Biochemist: Which surface of the target does the binder cover?

Structural biologist: The target is the phage head-tail adaptor from Mahella australiensis. Our 65-residue helical minibinder covers an alanine-rich helix face and the neighbouring strands and loops, which carry aromatic and charged side chains. Every structure and effect on binding here comes from computation, not experiment.

Biochemist: The target sequence is: MYWVVKAMDAIDAMIAATNNLIAENPSKISIHRTEYIEDENGGRKKVEITLPPFSGRLVPSAAKPQMVRDEAGGLVRASWTLIAPPEADIRVGSDVEDTFIVNGQTFKVVGVIYRKWHDQAYAIHAEAEVML

The starting binder, our first reference, is: MSRSKIKKEQRELVEKIFEEMIEENYEEYKDDEGNTTSPEDFERDFFSDPADQEFFEQFFKILLE

Predicted starting complex, target first:
Amino acid sequence: MYWVVKAMDAIDAMIAATNNLIAENPSKISIHRTEYIEDENGGRKKVEITLPPFSGRLVPSAAKPQMVRDEAGGLVRASWTLIAPPEADIRVGSDVEDTFIVNGQTFKVVGVIYRKWHDQAYAIHAEAEVML
Amino acid sequence: MSRSKIKKEQRELVEKIFEEMIEENYEEYKDDEGNTTSPEDFERDFFSDPADQEFFEQFFKILLE
């Protein structure tokens, strides 16, 4: 019904579309986060946590290479894209390493792209590579 | 002719939403890579991405179902 569609906020419809897309082929994603935090002596220590799970969908990256920056600032091509809801906590950076497991394979997050509408995210496309 | 006018308004809304989505995602893409990809080339490449194609299919279903 047109009035029902027009009454729905566009961002809410976009978030729903993301969730429907994920629901067609979902994986349970638990981000394992390694952080490197400066200690009191100027050294670095390793802190590990596992975040609460969310539903995501892992797909091959697009045929055109998507260039992402690695921890050293170098551009790399990711082979996989994790489609996640916009509220998911997924990070990339020089002091953080996010990984996750799908079907017994470990993936490392190498880039995070937000899909946005009026400065609000409706999806996260996390670029990932297989970790050996 | 109320039904015909509503369909026209719905199409114009969807077109505006698509234009704004592409523009906003283009700005993020452009800044992140520092490249000079034209808006037309970005739009073509954006709609070639299977993840975005499936998103638009779901979005279209929600708006028109």

Round one is Q58H. In helix 3, binder Gln58 touches target Ala17, Asn20 and Leu21 and hydrogen-bonds to target Glu24. Is the mutation favourable?

Structural biologist: It is predicted to be neutral, so the reference stays. Histidine keeps those contacts and the bond, apparently doing much the same job.

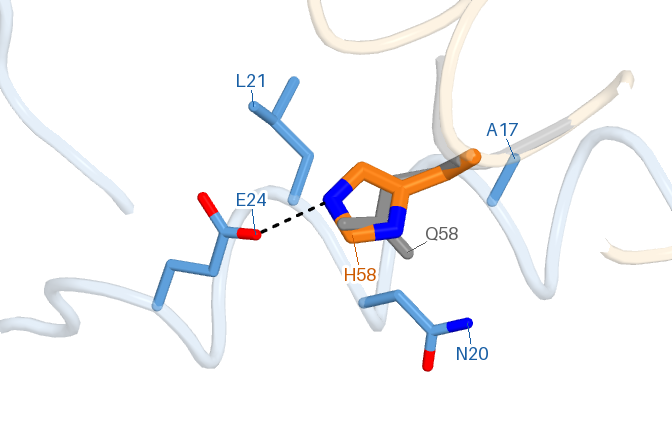
Q58H, with the old side chain gray, the new one orange, and target Ala17, Asn20, Leu21 and Glu24 blue. Only one of the repeated predictions is pictured each time, with dashes for its possible hydrogen bonds; the text counts only contacts that most of the models share.

Biochemist: The binder's own Glu24, in helix 1, lies against target Trp117 and His118 and hydrogen-bonds to the backbone of His118 and Asp119. Does E24Q strengthen or weaken binding?

Structural biologist: Neither; predicted binding stays about the same, and glutamate remains. Glutamine keeps only the His118 backbone bond. Relieving repulsion from Asp119 may offset the lost contacts.

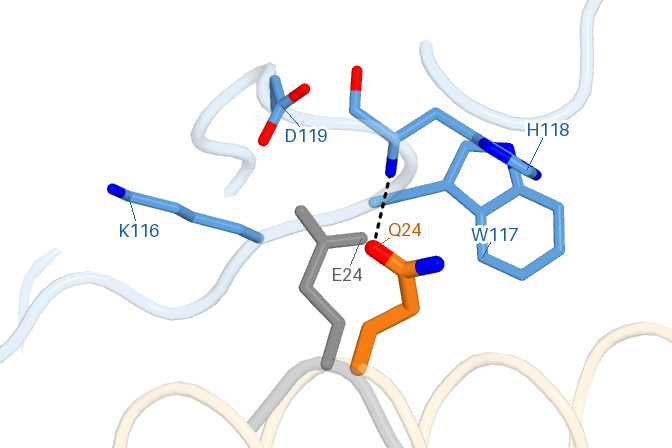
E24Q beside target Trp117, His118 and Asp119.

Biochemist: Binder Phe59, in helix 3, rests on target Ala13 and Met14. Does F59W bind more poorly or more strongly than the reference?

Structural biologist: More poorly, by prediction. Tryptophan reaches the same two residues, so its larger ring may simply fit less comfortably.

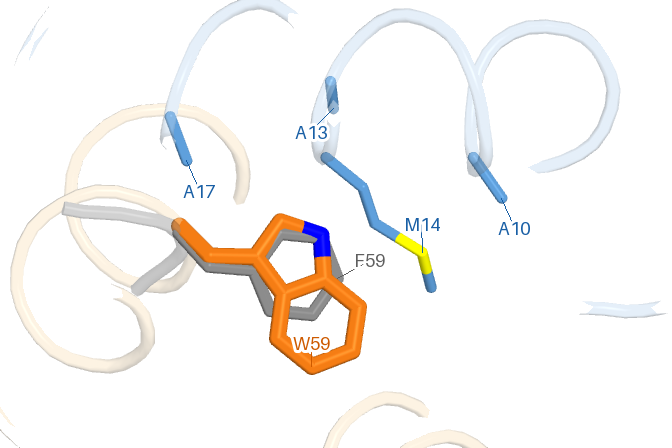
F59W beside target Ala13 and Met14.

Biochemist: Suppose someone swaps in E9L+F59L, changing that phenylalanine along with binder Glu9, which has no steady target contact from helix 1. Is that an upgrade?

Structural biologist: More of a wash in the prediction, and neither mutation is kept. Leu9 makes no lasting contact, while Leu59 still covers target Ala13 and Met14, suggesting that an aromatic ring is dispensable there.

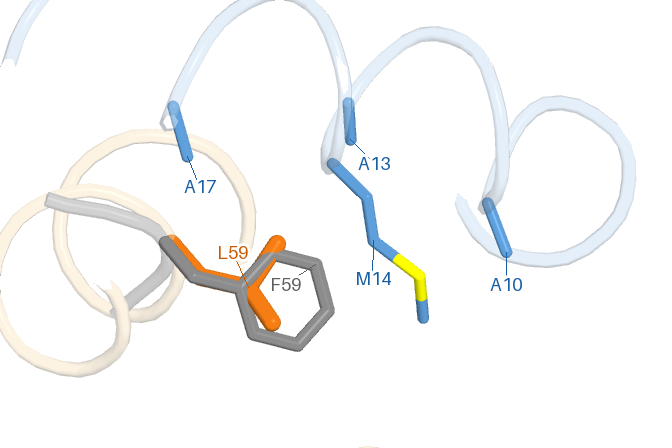
F59L beside target Ala13 and Met14.

Biochemist: F55W+F59P changes binder Phe59 and its helix 3 neighbour Phe55, which touches target Met14, Ala17 and Tyr122. Is binding diminished or enhanced?

Structural biologist: Predicted binding is greatly diminished, and the binder cannot be placed reliably. Proline may disrupt the helix and tryptophan may crowd the interface, but their effects cannot be separated.

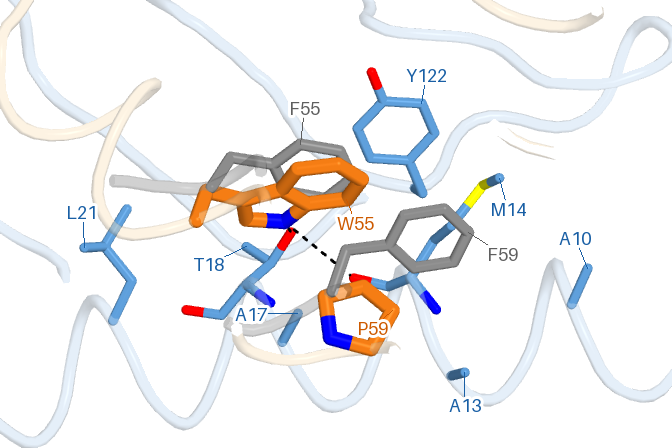
F55W+F59P with target Ala13, Met14, Ala17 and Tyr122.

Biochemist: Binder Met1, in the terminal loop, has no steady target contact. Would you call M1P favourable?

Structural biologist: Yes, it is predicted to be favourable and becomes the reference. Pro1 makes no lasting contact either, but the binder shifts. Its Tyr29 now touches target Ile113 and hydrogen-bonds to Arg115. Its Gln58 trades target Leu21 and Glu24 for a bond to Asn20, and its Ala51 leaves target Ile83. The contacts don't explain how proline causes this.

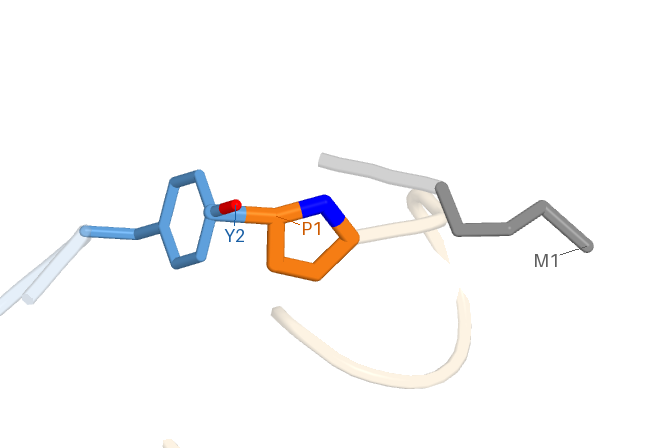
M1P with target Tyr2.

Biochemist: Next is E24L+F46L. Binder Glu24 touches target Trp117 and His118, bonding to the latter's backbone, while Phe46 in binder helix 2 leans on target Arg115. Does the pair strengthen or weaken binding?

Structural biologist: It is predicted to weaken it. Leu24 keeps the packing without the bond, and both Leu46 and binder Tyr29 lose Arg115. Either mutation could be responsible.

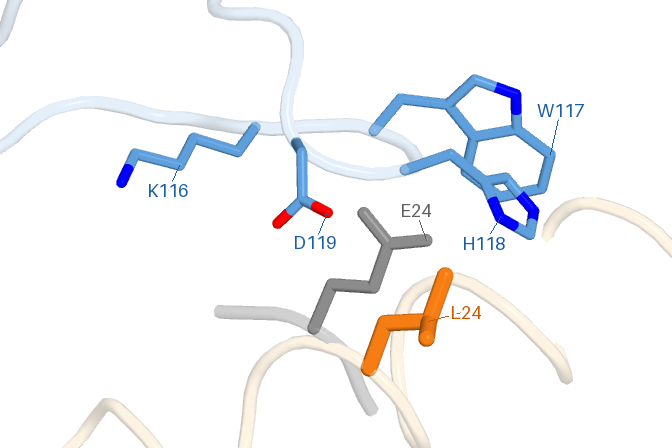
E24L beside target Trp117, His118 and Asp119.

Biochemist: Binder Glu20, in helix 1, touches target Trp117 and hydrogen-bonds to His118. Binder Tyr29, in a loop, touches target Gln66 and Ile113 and bonds to Arg115. Should a colleague expect poorer or stronger binding from E20I+Y29F?

Structural biologist: Far poorer, as modelled. Ile20 loses steady contact, and Phe29 merely rests against Arg115. Each mutation removes a hydrogen-bonding group, which probably matters, though their shares are unknown.

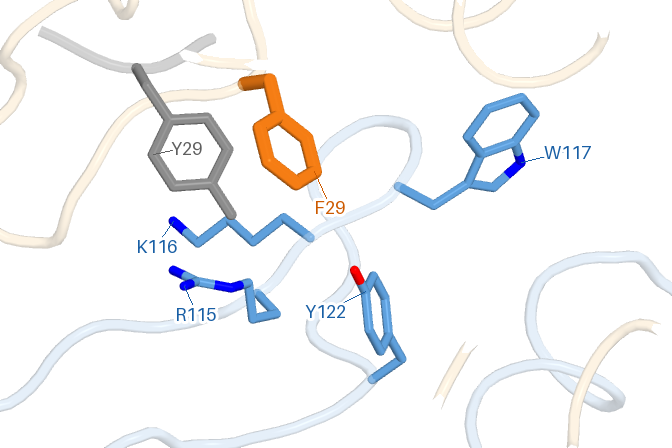
Y29F, with the old binder laid onto the new pose, near target Arg115, Lys116, Trp117 and Tyr122.

Biochemist: Suppose E24I alone replaces the binder glutamate that bonds to the backbone of target His118. Is that an upgrade?

Structural biologist: No, a predicted downgrade. Isoleucine touches target Lys116, Trp117 and His118 but cannot make that bond. Since glutamine keeps it and is tolerated in the starting design, the bond seems more valuable than nonpolar packing.

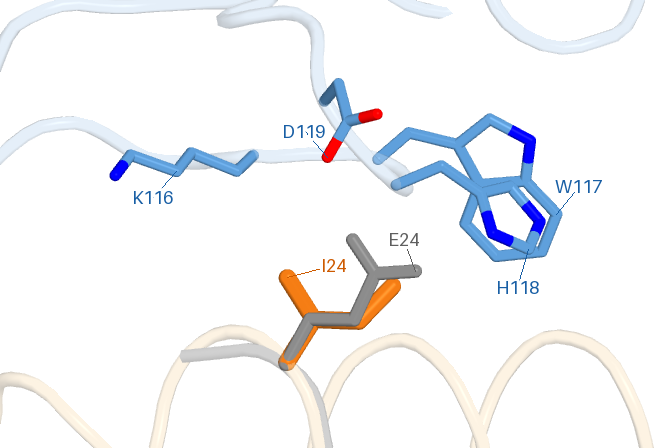
E24I beside target Lys116, Trp117 and His118.

Biochemist: F59W returns, now alongside Pro1, with binder Phe59 still on target Ala13 and Met14. Is binding diminished or enhanced?

Structural biologist: Sharply diminished, in the prediction. Tryptophan gains no partners, and binder Tyr29 loses its links to target Ile113 and Arg115. The extra bulk may disturb how the binder sits.

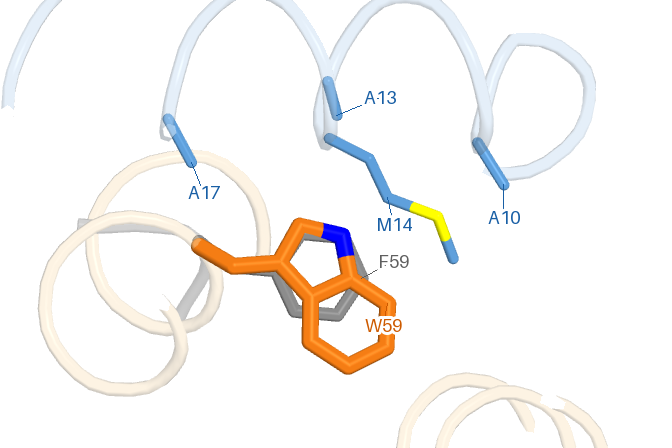
F59W with target Ala10, Ala13, Met14 and Ala17.

Biochemist: In binder helix 1, Leu13 touches target Val5, and Glu20 engages target Trp117 and His118. Is L13F+E20K favourable?

Structural biologist: No, it is predicted to be unfavourable. Phe13 meets target Trp3 instead, while Lys20 keeps Trp117 but lacks the His118 bond. That loss could contribute, though neither mutation is tested alone.

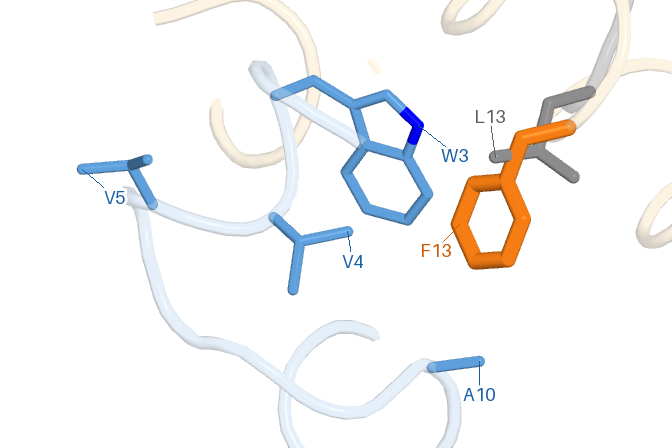
L13F among target Trp3, Val4, Val5 and Ala10.

Biochemist: Binder Ile17, also in helix 1, nestles against target Ala10 and Trp117. Does I17E strengthen or weaken binding?

Structural biologist: It is predicted to weaken it greatly. Glutamate retains only Trp117, and placing a charge in these nonpolar surroundings probably carries a heavy cost in lost hydration.

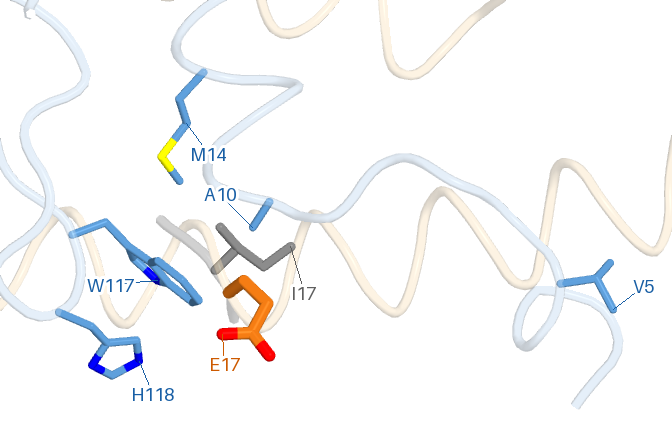
I17E beside target Ala10, Met14 and Trp117.

Biochemist: I17L+D32N changes that isoleucine and binder Asp32, a loop residue salt-bridged to target Arg77. In your opinion, does it bind more poorly or more strongly?

Structural biologist: More poorly, as computed. Leu17 holds target Trp117 but misses Ala10, and Asn32 loses the salt bridge. Altered shape, lost charge or both could explain it.

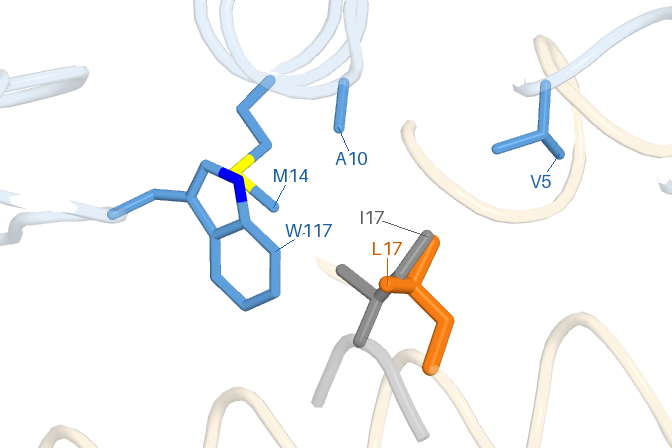
I17L beside target Ala10, Met14 and Trp117.

Biochemist: Binder Arg44, in helix 2, has no persistent partner on the target. Would R44E be an upgrade?

Structural biologist: No, a modelled downgrade. Glu44 has no partner either. Binder Tyr29 loses its links to target Ile113 and Arg115, but the local contacts offer no explanation.

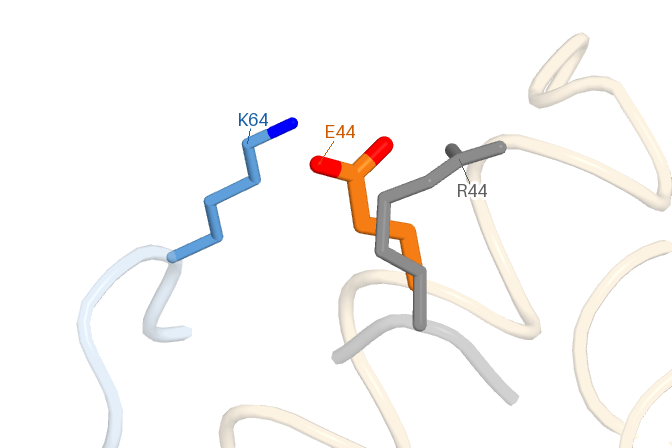
R44E with target Lys64.

Biochemist: F46Y adds a hydroxyl to the binder ring that lies against target Arg115. Is binding diminished or enhanced?

Structural biologist: Predicted binding is diminished. Tyr46 loses that contact, and binder Asn25 and Tyr29 also lose interactions with Arg115. Leucine at 46 misses it too, so phenylalanine may best suit this arrangement.

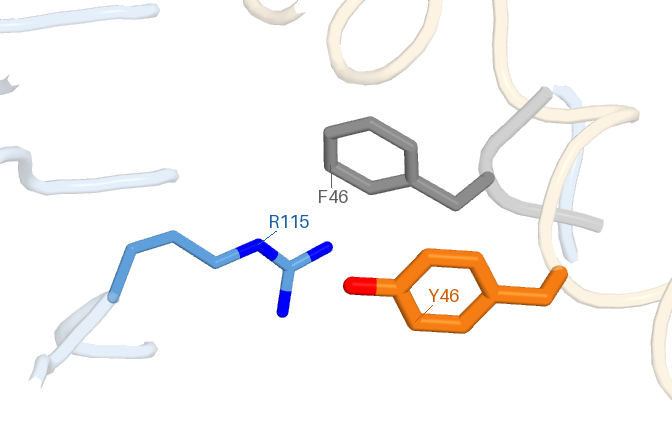
F46Y with target Arg115.

Biochemist: Binder Glu28, in helix 1, touches target Ile113 and salt-bridges to Lys116. Binder Gln58 touches target Ala17 and Asn20, hydrogen-bonding to the latter. Is E28D+Q58L favourable?

Structural biologist: Yes, strongly favourable by prediction, and both mutations enter the reference. Asp28 keeps the same interactions with a shorter side chain. Leu58 gives up the hydrogen bond but covers target Leu21 as well as Ala17 and Asn20. Better hydrophobic packing and a less flexible salt bridge are both plausible, and neither mutation can take sole credit.

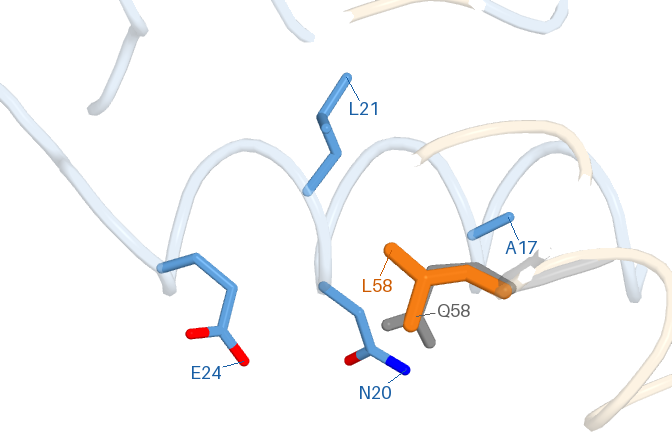
Q58L beside target Ala17, Asn20, Leu21 and Glu24.

Biochemist: Binder Ile62, in helix 3, spans target Ala13, Ala16 and Ala17. Does I62S strengthen or weaken binding?

Structural biologist: It is predicted to weaken it severely. Serine makes no steady contact, and the binder shifts, losing contacts with target Ala10 and Ile113 while gaining others. A small polar side chain probably leaves the alanine patch uncovered.

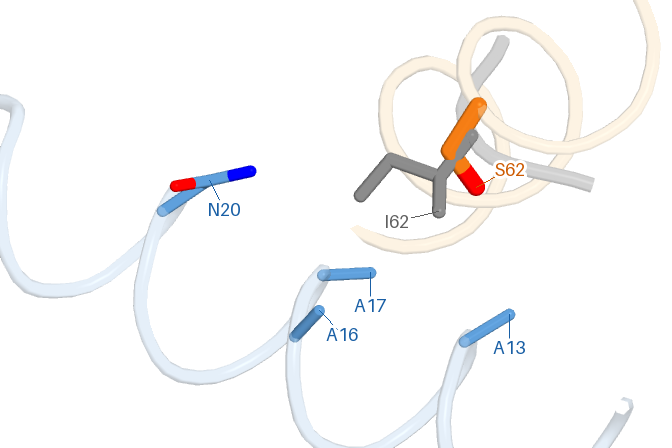
I62S with target Ala13, Ala16, Ala17 and Asn20.

Biochemist: Which design comes out best overall?

Structural biologist: M1P+E28D+Q58L, with a confidently modelled interface and far better predicted binding than the start. Its sequence is: PSRSKIKKEQRELVEKIFEEMIEENYEDYKDDEGNTTSPEDFERDFFSDPADQEFFELFFKILLE

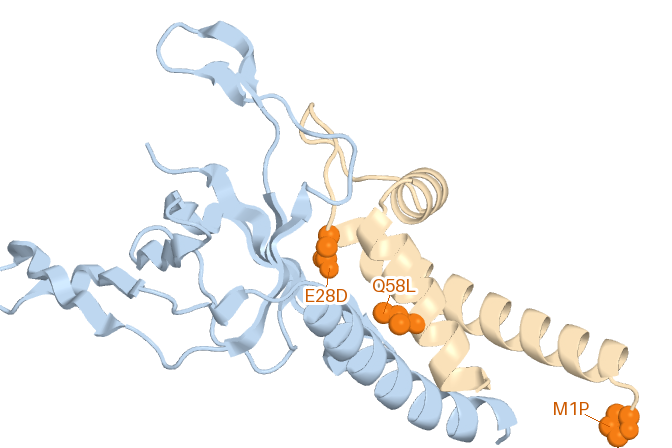
The final complex, with the target pale blue, the binder pale orange, and the M1P+E28D+Q58L side chains as orange spheres.

Biochemist: So what does this target want from a binder?

Structural biologist: The predictions favour hydrophobic side chains over the target's alanine-rich helix, supplied by binder Phe55, Leu58, Phe59 and Ile62, with binder Ile17 spanning target Ala10 and Trp117. Size matters, since position 59 appears to tolerate leucine but fares worse with tryptophan.

Along target Arg115 to Asp119, they favour polar partners. Binder position 24 seems to need a side chain that hydrogen-bonds to the target backbone, accompanied by binder Glu20, Asn25, Asp28 and Tyr29. Binder Asp52 and Glu54 form salt bridges with target Arg115 and Arg57, respectively, though no round tests them. Binder Pro1, Arg44 and Phe46 are also preferred over the alternatives tried, although none has a steady target contact in the final model.

The predictions argue against glutamate at binder position 17, serine at 62 and purely nonpolar residues at 24. Proline within helix 3 and removal of the hydrogen bonds at 20 and 29 also look risky, though that evidence comes only from paired mutations.